Student: Which surface does this nanobody cover on its target, a HigB family toxin from a Marinobacter type II toxin-antitoxin system?

The target sequence: MRLVGRERVSSSNIGDPSAQAWLSVWMSEISEAQWSSPCDLLDHYPSAQDQGNGMFLFSIGDRGLYLEVLISFSQKIACILHISESNES

The starting nanobody: EVQLQASGGGLVQPGGSLRLSCAASGITSRINIMSWYRQAPGKQREVVATILRDGGTDYQDSVEGRFTISRDMAKNTVYLQMNSLKPEDTAVYFCNALSFYRGEQDYWGQGTQVTVSS

Predicted complex (target, then binder):
Amino acid sequence: MRLVGRERVSSSNIGDPSAQAWLSVWMSEISEAQWSSPCDLLDHYPSAQDQGNGMFLFSIGDRGLYLEVLISFSQKIACILHISESNES
Amino acid sequence: EVQLQASGGGLVQPGGSLRLSCAASGITSRINIMSWYRQAPGKQREVVATILRDGGTDYQDSVEGRFTISRDMAKNTVYLQMNSLKPEDTAVYFCNALSFYRGEQDYWGQGTQVTVSS
């Protein structure tokens, strides 16, 4: 998939090395992915949360951080919007 | 809904420049992503450049550094500035808009021909 917004990861100031490593792997995998549907995504990332309207949350390890991504499967575009904290909500 | 009107194509010599315009009308506030695509004869349509509502951009490797996507929020218009044009840039160029309001919806403009030939 085409990954837009990689700079939002590098500018997020995440100090946790394990979270940075997870994000690095995630960016590589999404860039190479050929997913045609939400089902294909969830087969690869079973813990991802489909928020509806193309929005997905990916849990960044066990740190209570989430990567918010807008995805078009028809155009094979993944857009990183920002990193948020769930705070167990 | 959303209508897209693409314009600005033409015949240009190698090394020349063109600026494509894609004017959006209708409920444009719901558009999340706008892209330029191109289709050369005998090839599949391919994405050239993409711009997000908040200004993030992405380019195909073969056009990066030569093409610039931009938008005018007041005119609801997206531009593709094409510099240093090459014969391999010859194609029909299409603009596309994506909305994720109540599900994914895409809108296509009519193509505009770009021909780079000496």

Tutor: It covers strands bearing the target's hydrophobic Val4, Leu70 and Cys79, along with charged Arg2 and Arg8 and a largely polar stretch from Ser72 to Gln75. All structures and effects on binding here come from computation, with nothing measured. Residues are numbered sequentially along each chain, not by an antibody scheme.

Student: In the binder's CDR2, Thr50 hydrogen-bonds to target Arg2. What does p.Thr50Tyr do?

Tutor: The variant is a poorer predicted binder than the start, which remains the working design. It has no reliable placement on the target, perhaps because the ring needs more room than threonine.

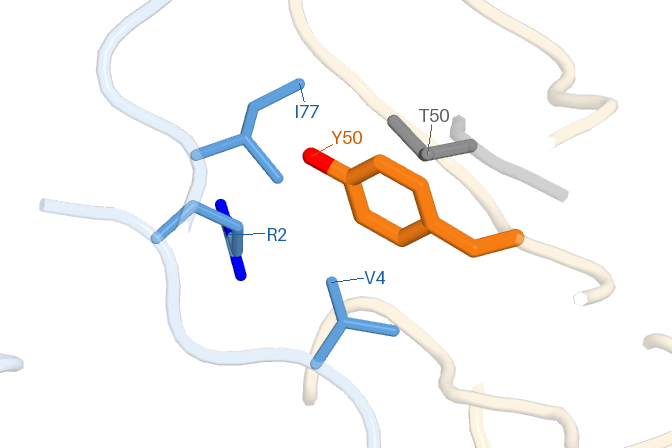
The edit p.Thr50Tyr near target Arg2, Val4 and Ile77, with the old side chain gray, the new one orange and target residues blue. The close-ups each come from a single predicted structure, whose polar contacts are dashed; the text counts only contacts that most of the models share.

Student: And p.Arg102Gln in CDR3, where arginine only grazes target Asn53?

Tutor: It is predicted to be harmless, but brings no gain and is not kept. Glutamine grazes Asn53 too, suggesting that this side chain contributes little.

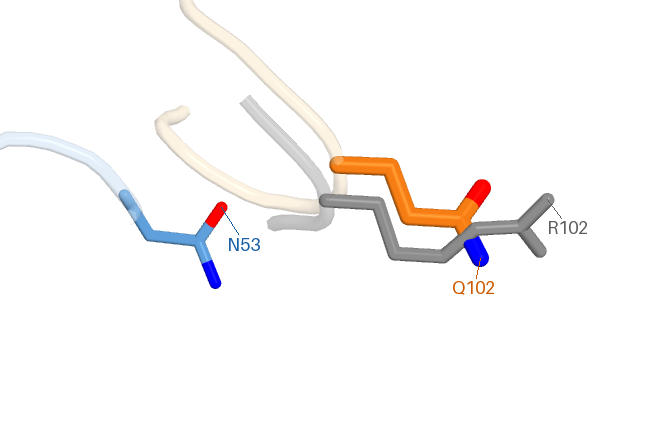
The edit p.Arg102Gln beside target Asn53.

Student: Leu52 in CDR2 rests against target Val4 and Cys79. How does p.Leu52Tyr fare?

Tutor: The modelled interface deteriorates sharply, and no convincing complex emerges. That hydrophobic patch probably cannot accommodate a longer, rigid side chain with a polar tip.

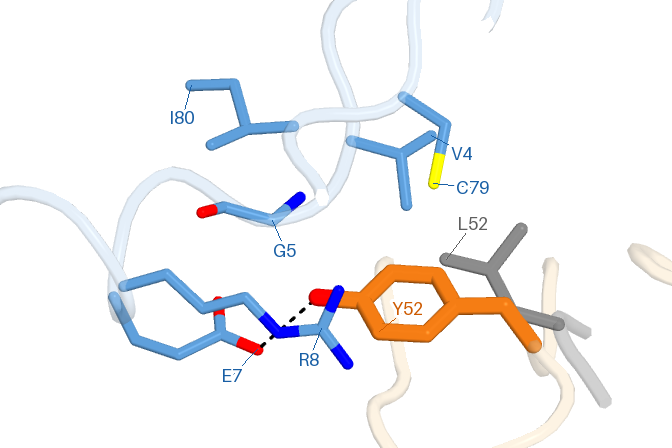
The edit p.Leu52Tyr among target Val4, Arg8, Cys79 and their neighbours.

Student: What about p.Ile33Val with p.Gly56Val? Ile33 in CDR1 lies against target Cys79, and Gly56 in CDR2 hardly reaches target Arg8.

Tutor: The pair is about level by the score and is set aside. Val33 only brushes target Ile77 and Cys79, while Val56 settles against Arg8. A loss may offset a gain, or neither may matter much.

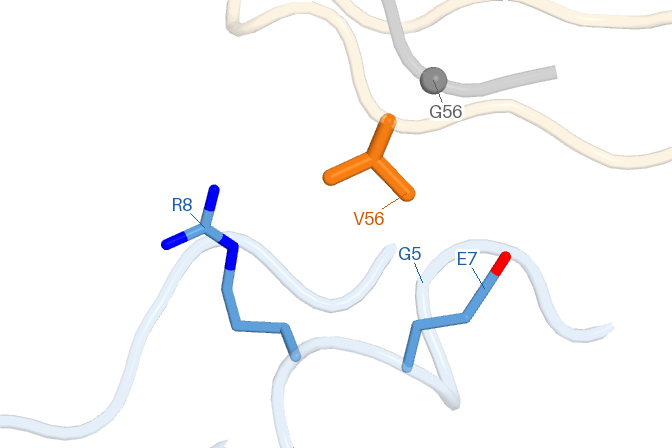
The edit p.Gly56Val near target Gly5, Glu7 and Arg8.

Student: In CDR3, Asn96 hydrogen-bonds to target Gln75 and Leu98 leans on it. Suppose p.Asn96Tyr and p.Leu98Thr come together?

Tutor: The calculation has no real preference, so the working design stands. Tyr96 bonds to target Ser74 and contacts Gln75, which gains hydrogen bonds from binder Thr98 and Ser35. Binder Glu104 reaches the backbone of target Phe73, and binder Ile33 shifts from Cys79 to Leu70. This looks like an exchange of comparable contacts.

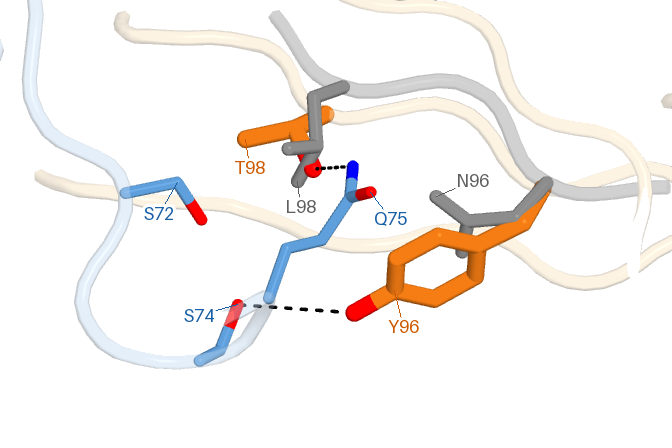
The edits p.Asn96Tyr and p.Leu98Thr beside target Ser72, Ser74 and Gln75.

Student: Back at binder Thr50, with its hydrogen bond to target Arg2, what does p.Thr50Glu give?

Tutor: A far poorer predicted binder, with no dependable docking. Glutamate might seem a natural partner for arginine, but binder Asp58 already pairs with Arg2, and another acid could crowd or repel it. Since tyrosine also loses, compactness may be what counts here.

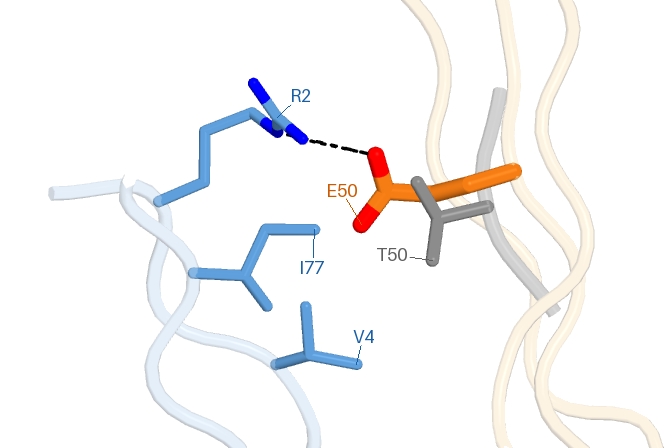
The edit p.Thr50Glu near target Arg2, Val4 and Ile77.

Student: How about p.Leu98Phe, replacing the leucine that leans on target Gln75?

Tutor: It is strongly disfavored by the calculation. The binder's position becomes uncertain, so I can only infer that the ring is too bulky there.

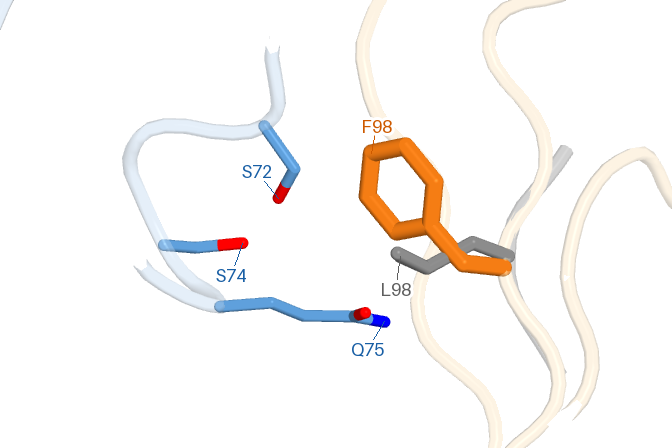
The edit p.Leu98Phe facing target Ser72, Ser74 and Gln75.

Student: Asp54 in CDR2 forms a salt bridge with target Arg8. What follows from p.Asp54Ser?

Tutor: The modelled interface holds steady, and the edit is not retained. Serine scarcely meets Arg8, while binder Ile33 picks up target Ile77. The bridge seems dispensable, possibly because water competes for both charges.

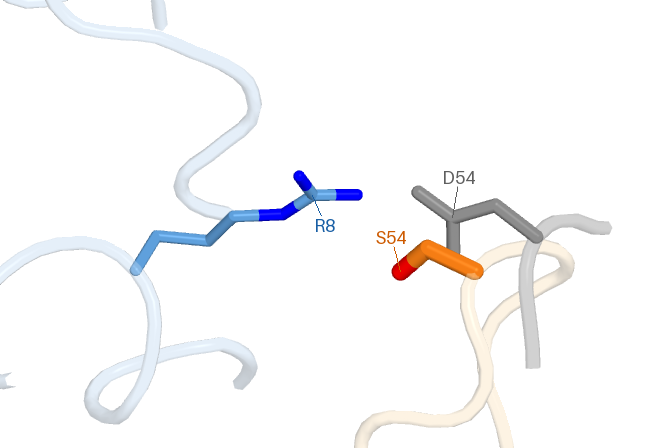
The edit p.Asp54Ser beside target Arg8.

Student: Asn32 in CDR1 sits against target Leu70, and binder Gly56 just skims target Arg8. What of p.Asn32Gln with p.Gly56Leu?

Tutor: This variant is superior by the score and becomes the working design. Gln32 stays on Leu70, while Leu56 spreads over target Gly5, Glu7 and Arg8. Binder Ile33 gains Leu70 and binder Glu104 bonds to the target's Phe73 backbone, though binder Leu52 leaves Val4. Leucine may cover surface beyond the reach of glycine or valine, but neither edit is tested alone, so the credit belongs to the pair.

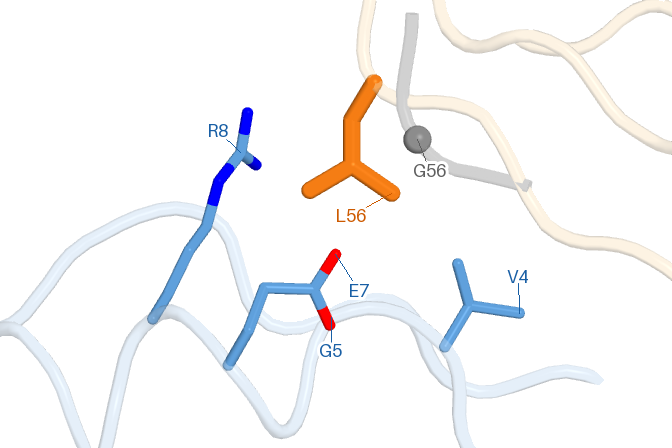
The edit p.Gly56Leu with target Val4, Gly5, Glu7 and Arg8.

Student: Thr28 in CDR1 has no lasting contact with the target. Does p.Thr28Ile matter?

Tutor: It is predicted to be neutral and is left out. Isoleucine finds no partner either, which probably explains the result, although binder Leu56 slips off target Gly5.

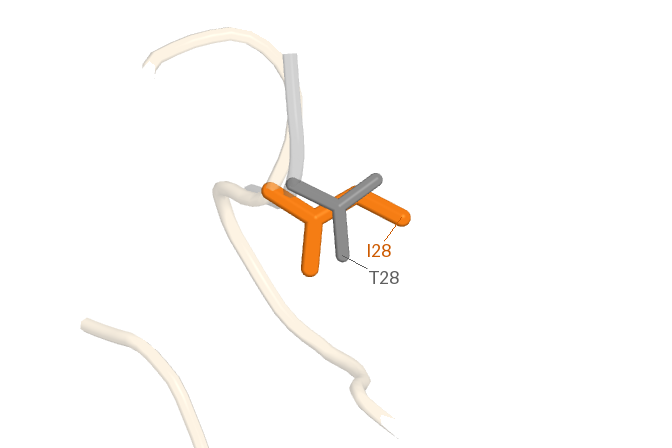
The edit p.Thr28Ile, with no target residue near enough to draw.

Student: Binder Asp58 salt-bridges target Arg2 and touches Val4, while Phe100 in CDR3 nestles among target Asn53, Gly54, Leu70, Ile71 and Ser72. What happens with p.Asp58Glu plus p.Phe100Leu?

Tutor: The variant is far inferior by the score and lacks a trustworthy binding arrangement. A longer acid could misalign the bridge, and leucine could underfill the ring's site. Either or both may be responsible.

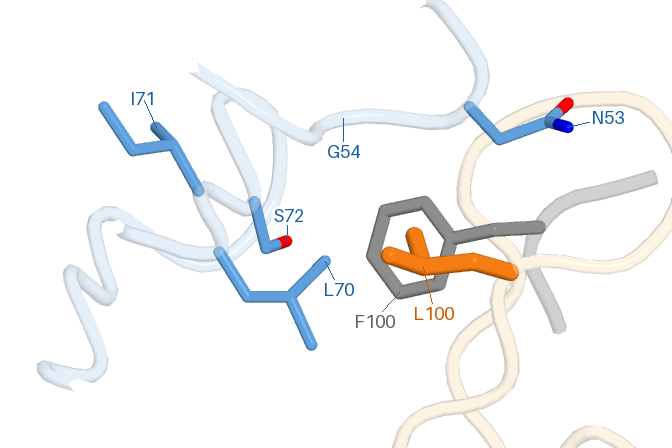
The edit p.Phe100Leu among target Asn53, Gly54, Leu70, Ile71 and Ser72.

Student: In the working design, Asn96 now makes only faint contact with target Gln75. What about p.Asn96Tyr alone?

Tutor: That is predicted to be harmful. Tyrosine presses against Gln75, but binder Leu98 loses that residue, and binder Phe100 loses target Ile71 and Ser72. The ring may displace its neighbours. Perhaps the smaller Thr98 leaves it room in the earlier pair, though that variant also differs at positions 32 and 56.

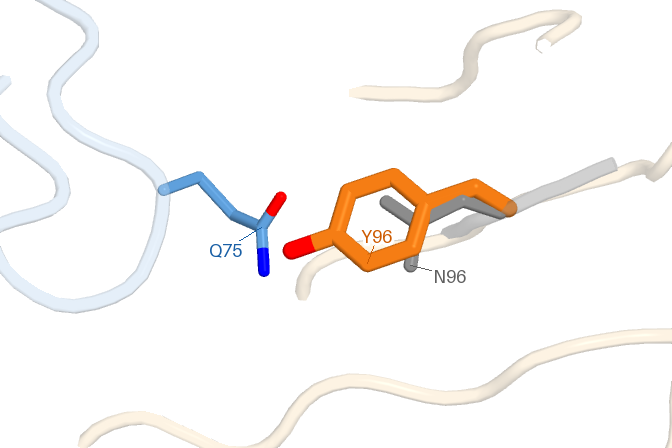
The edit p.Asn96Tyr beside target Gln75.

Student: And p.Asn96Pro, at that same light contact with Gln75?

Tutor: The modelled interface deteriorates greatly. Proline makes no stable contact, and hydrogen bonds vanish from binder Tyr37, Thr50 and Glu104 to target Gln75, Arg2 and Ser72, respectively. New contacts from binder Tyr59, Tyr101 and Trp108 do not compensate. Proline restricts the backbone and lacks an amide hydrogen, so it plausibly distorts the base of CDR3.

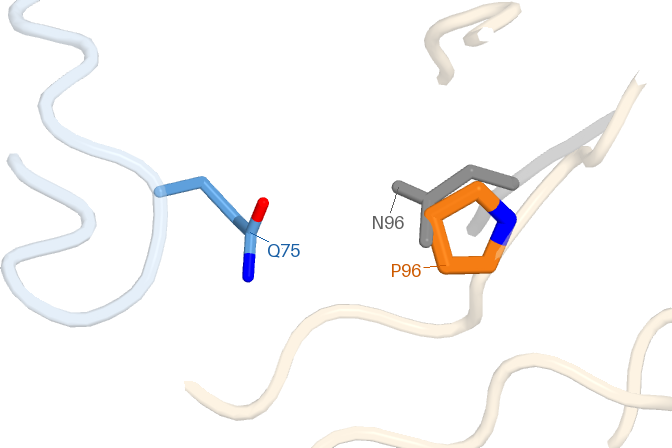
The edit p.Asn96Pro near target Gln75.

Student: Ser35 in CDR1 has no regular partner on the target. How does p.Ser35Ala compare?

Tutor: It is neither favored nor disfavored by the calculation, so serine stays. Alanine also lacks a partner, and a new hydrogen bond from binder Asp106 to target Gln75 brings no evident benefit. The hydroxyl appears unimportant.

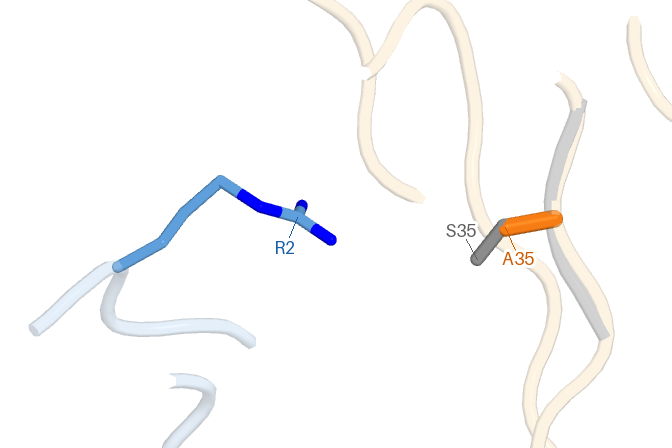
The edit p.Ser35Ala with target Arg2.

Student: What does p.Phe100Tyr do to the ring lying against target Asn53, Gly54 and Leu70 through Ser72?

Tutor: It gives a better predicted binder, the new working design. Tyrosine still rests on Asn53, Gly54 and Leu70, and hydrogen-bonds to the backbone of Ile71 and Ser72. Binder Glu104 adds a bond to the target's Ser74 backbone, and binder Asp106 one to Gln75. The likely advantage is keeping the aromatic fit while satisfying backbone polar groups.

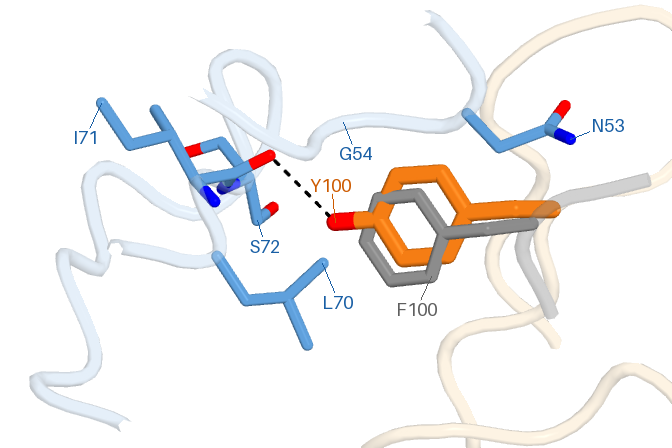
The edit p.Phe100Tyr among target Asn53, Gly54, Leu70, Ile71 and Ser72.

Student: Binder Leu98 now touches target Ser72 and Gln75. What about p.Leu98Ile?

Tutor: The modelled interface improves, and the edit is kept. Isoleucine touches the same residues, so its own contacts do not explain the gain. Binder Asp106 now fits against target Ser74 and Gln75, suggesting that branching nearer the backbone may help seat the loop.

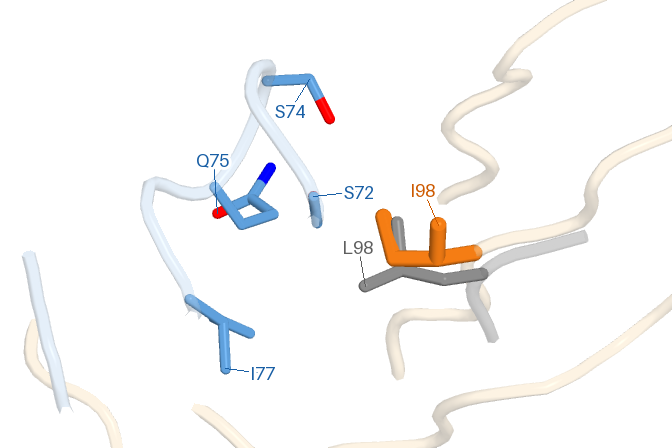
The edit p.Leu98Ile near target Ser72, Ser74, Gln75 and Ile77.

Student: Which design comes out best overall?

Tutor: The one carrying p.Asn32Gln, p.Gly56Leu, p.Leu98Ile and p.Phe100Tyr. It is a far better predicted binder than the start, with a confidently modelled interface.

Its sequence: EVQLQASGGGLVQPGGSLRLSCAASGITSRIQIMSWYRQAPGKQREVVATILRDGLTDYQDSVEGRFTISRDMAKNTVYLQMNSLKPEDTAVYFCNAISYYRGEQDYWGQGTQVTVSS

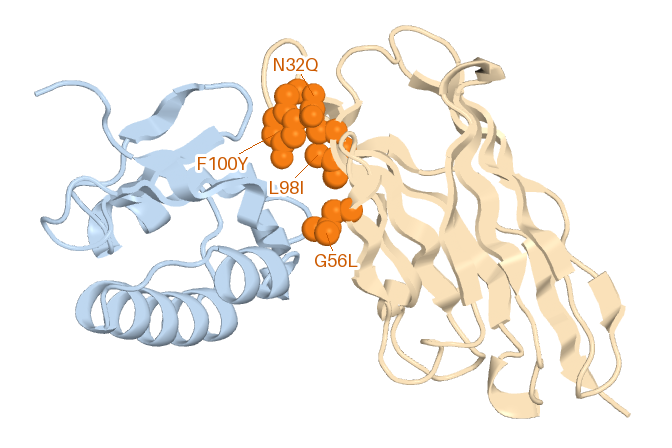
The whole final complex, with the target pale blue, the binder pale orange and side chains that differ from the start as orange spheres.

Student: So what does this target want from a binder?

Tutor: In CDR3, the predictions favor tyrosine at 100, covering target Leu70 and bonding to the adjacent backbone, and isoleucine at 98 against target Ser72 and Gln75. Around them, binder Glu104, Asp106 and framework Tyr37 supply hydrogen bonds to the target's Ser72 to Gln75 stretch.

In CDR2, they favor keeping compact, polar Thr50 and acidic Asp58 at target Arg2, and aliphatic Leu52 on target Cys79. Leu56 over target Val4 and Arg8 is favored together with Gln32, which joins binder Ile33 on Leu70. Binder positions 28, 35, 54 and 102 tolerate the edits tried.

The predictions argue against tyrosine or glutamate at 50, tyrosine at 52, phenylalanine at 98, proline or a lone tyrosine edit at 96, and glutamate at 58 combined with leucine at 100.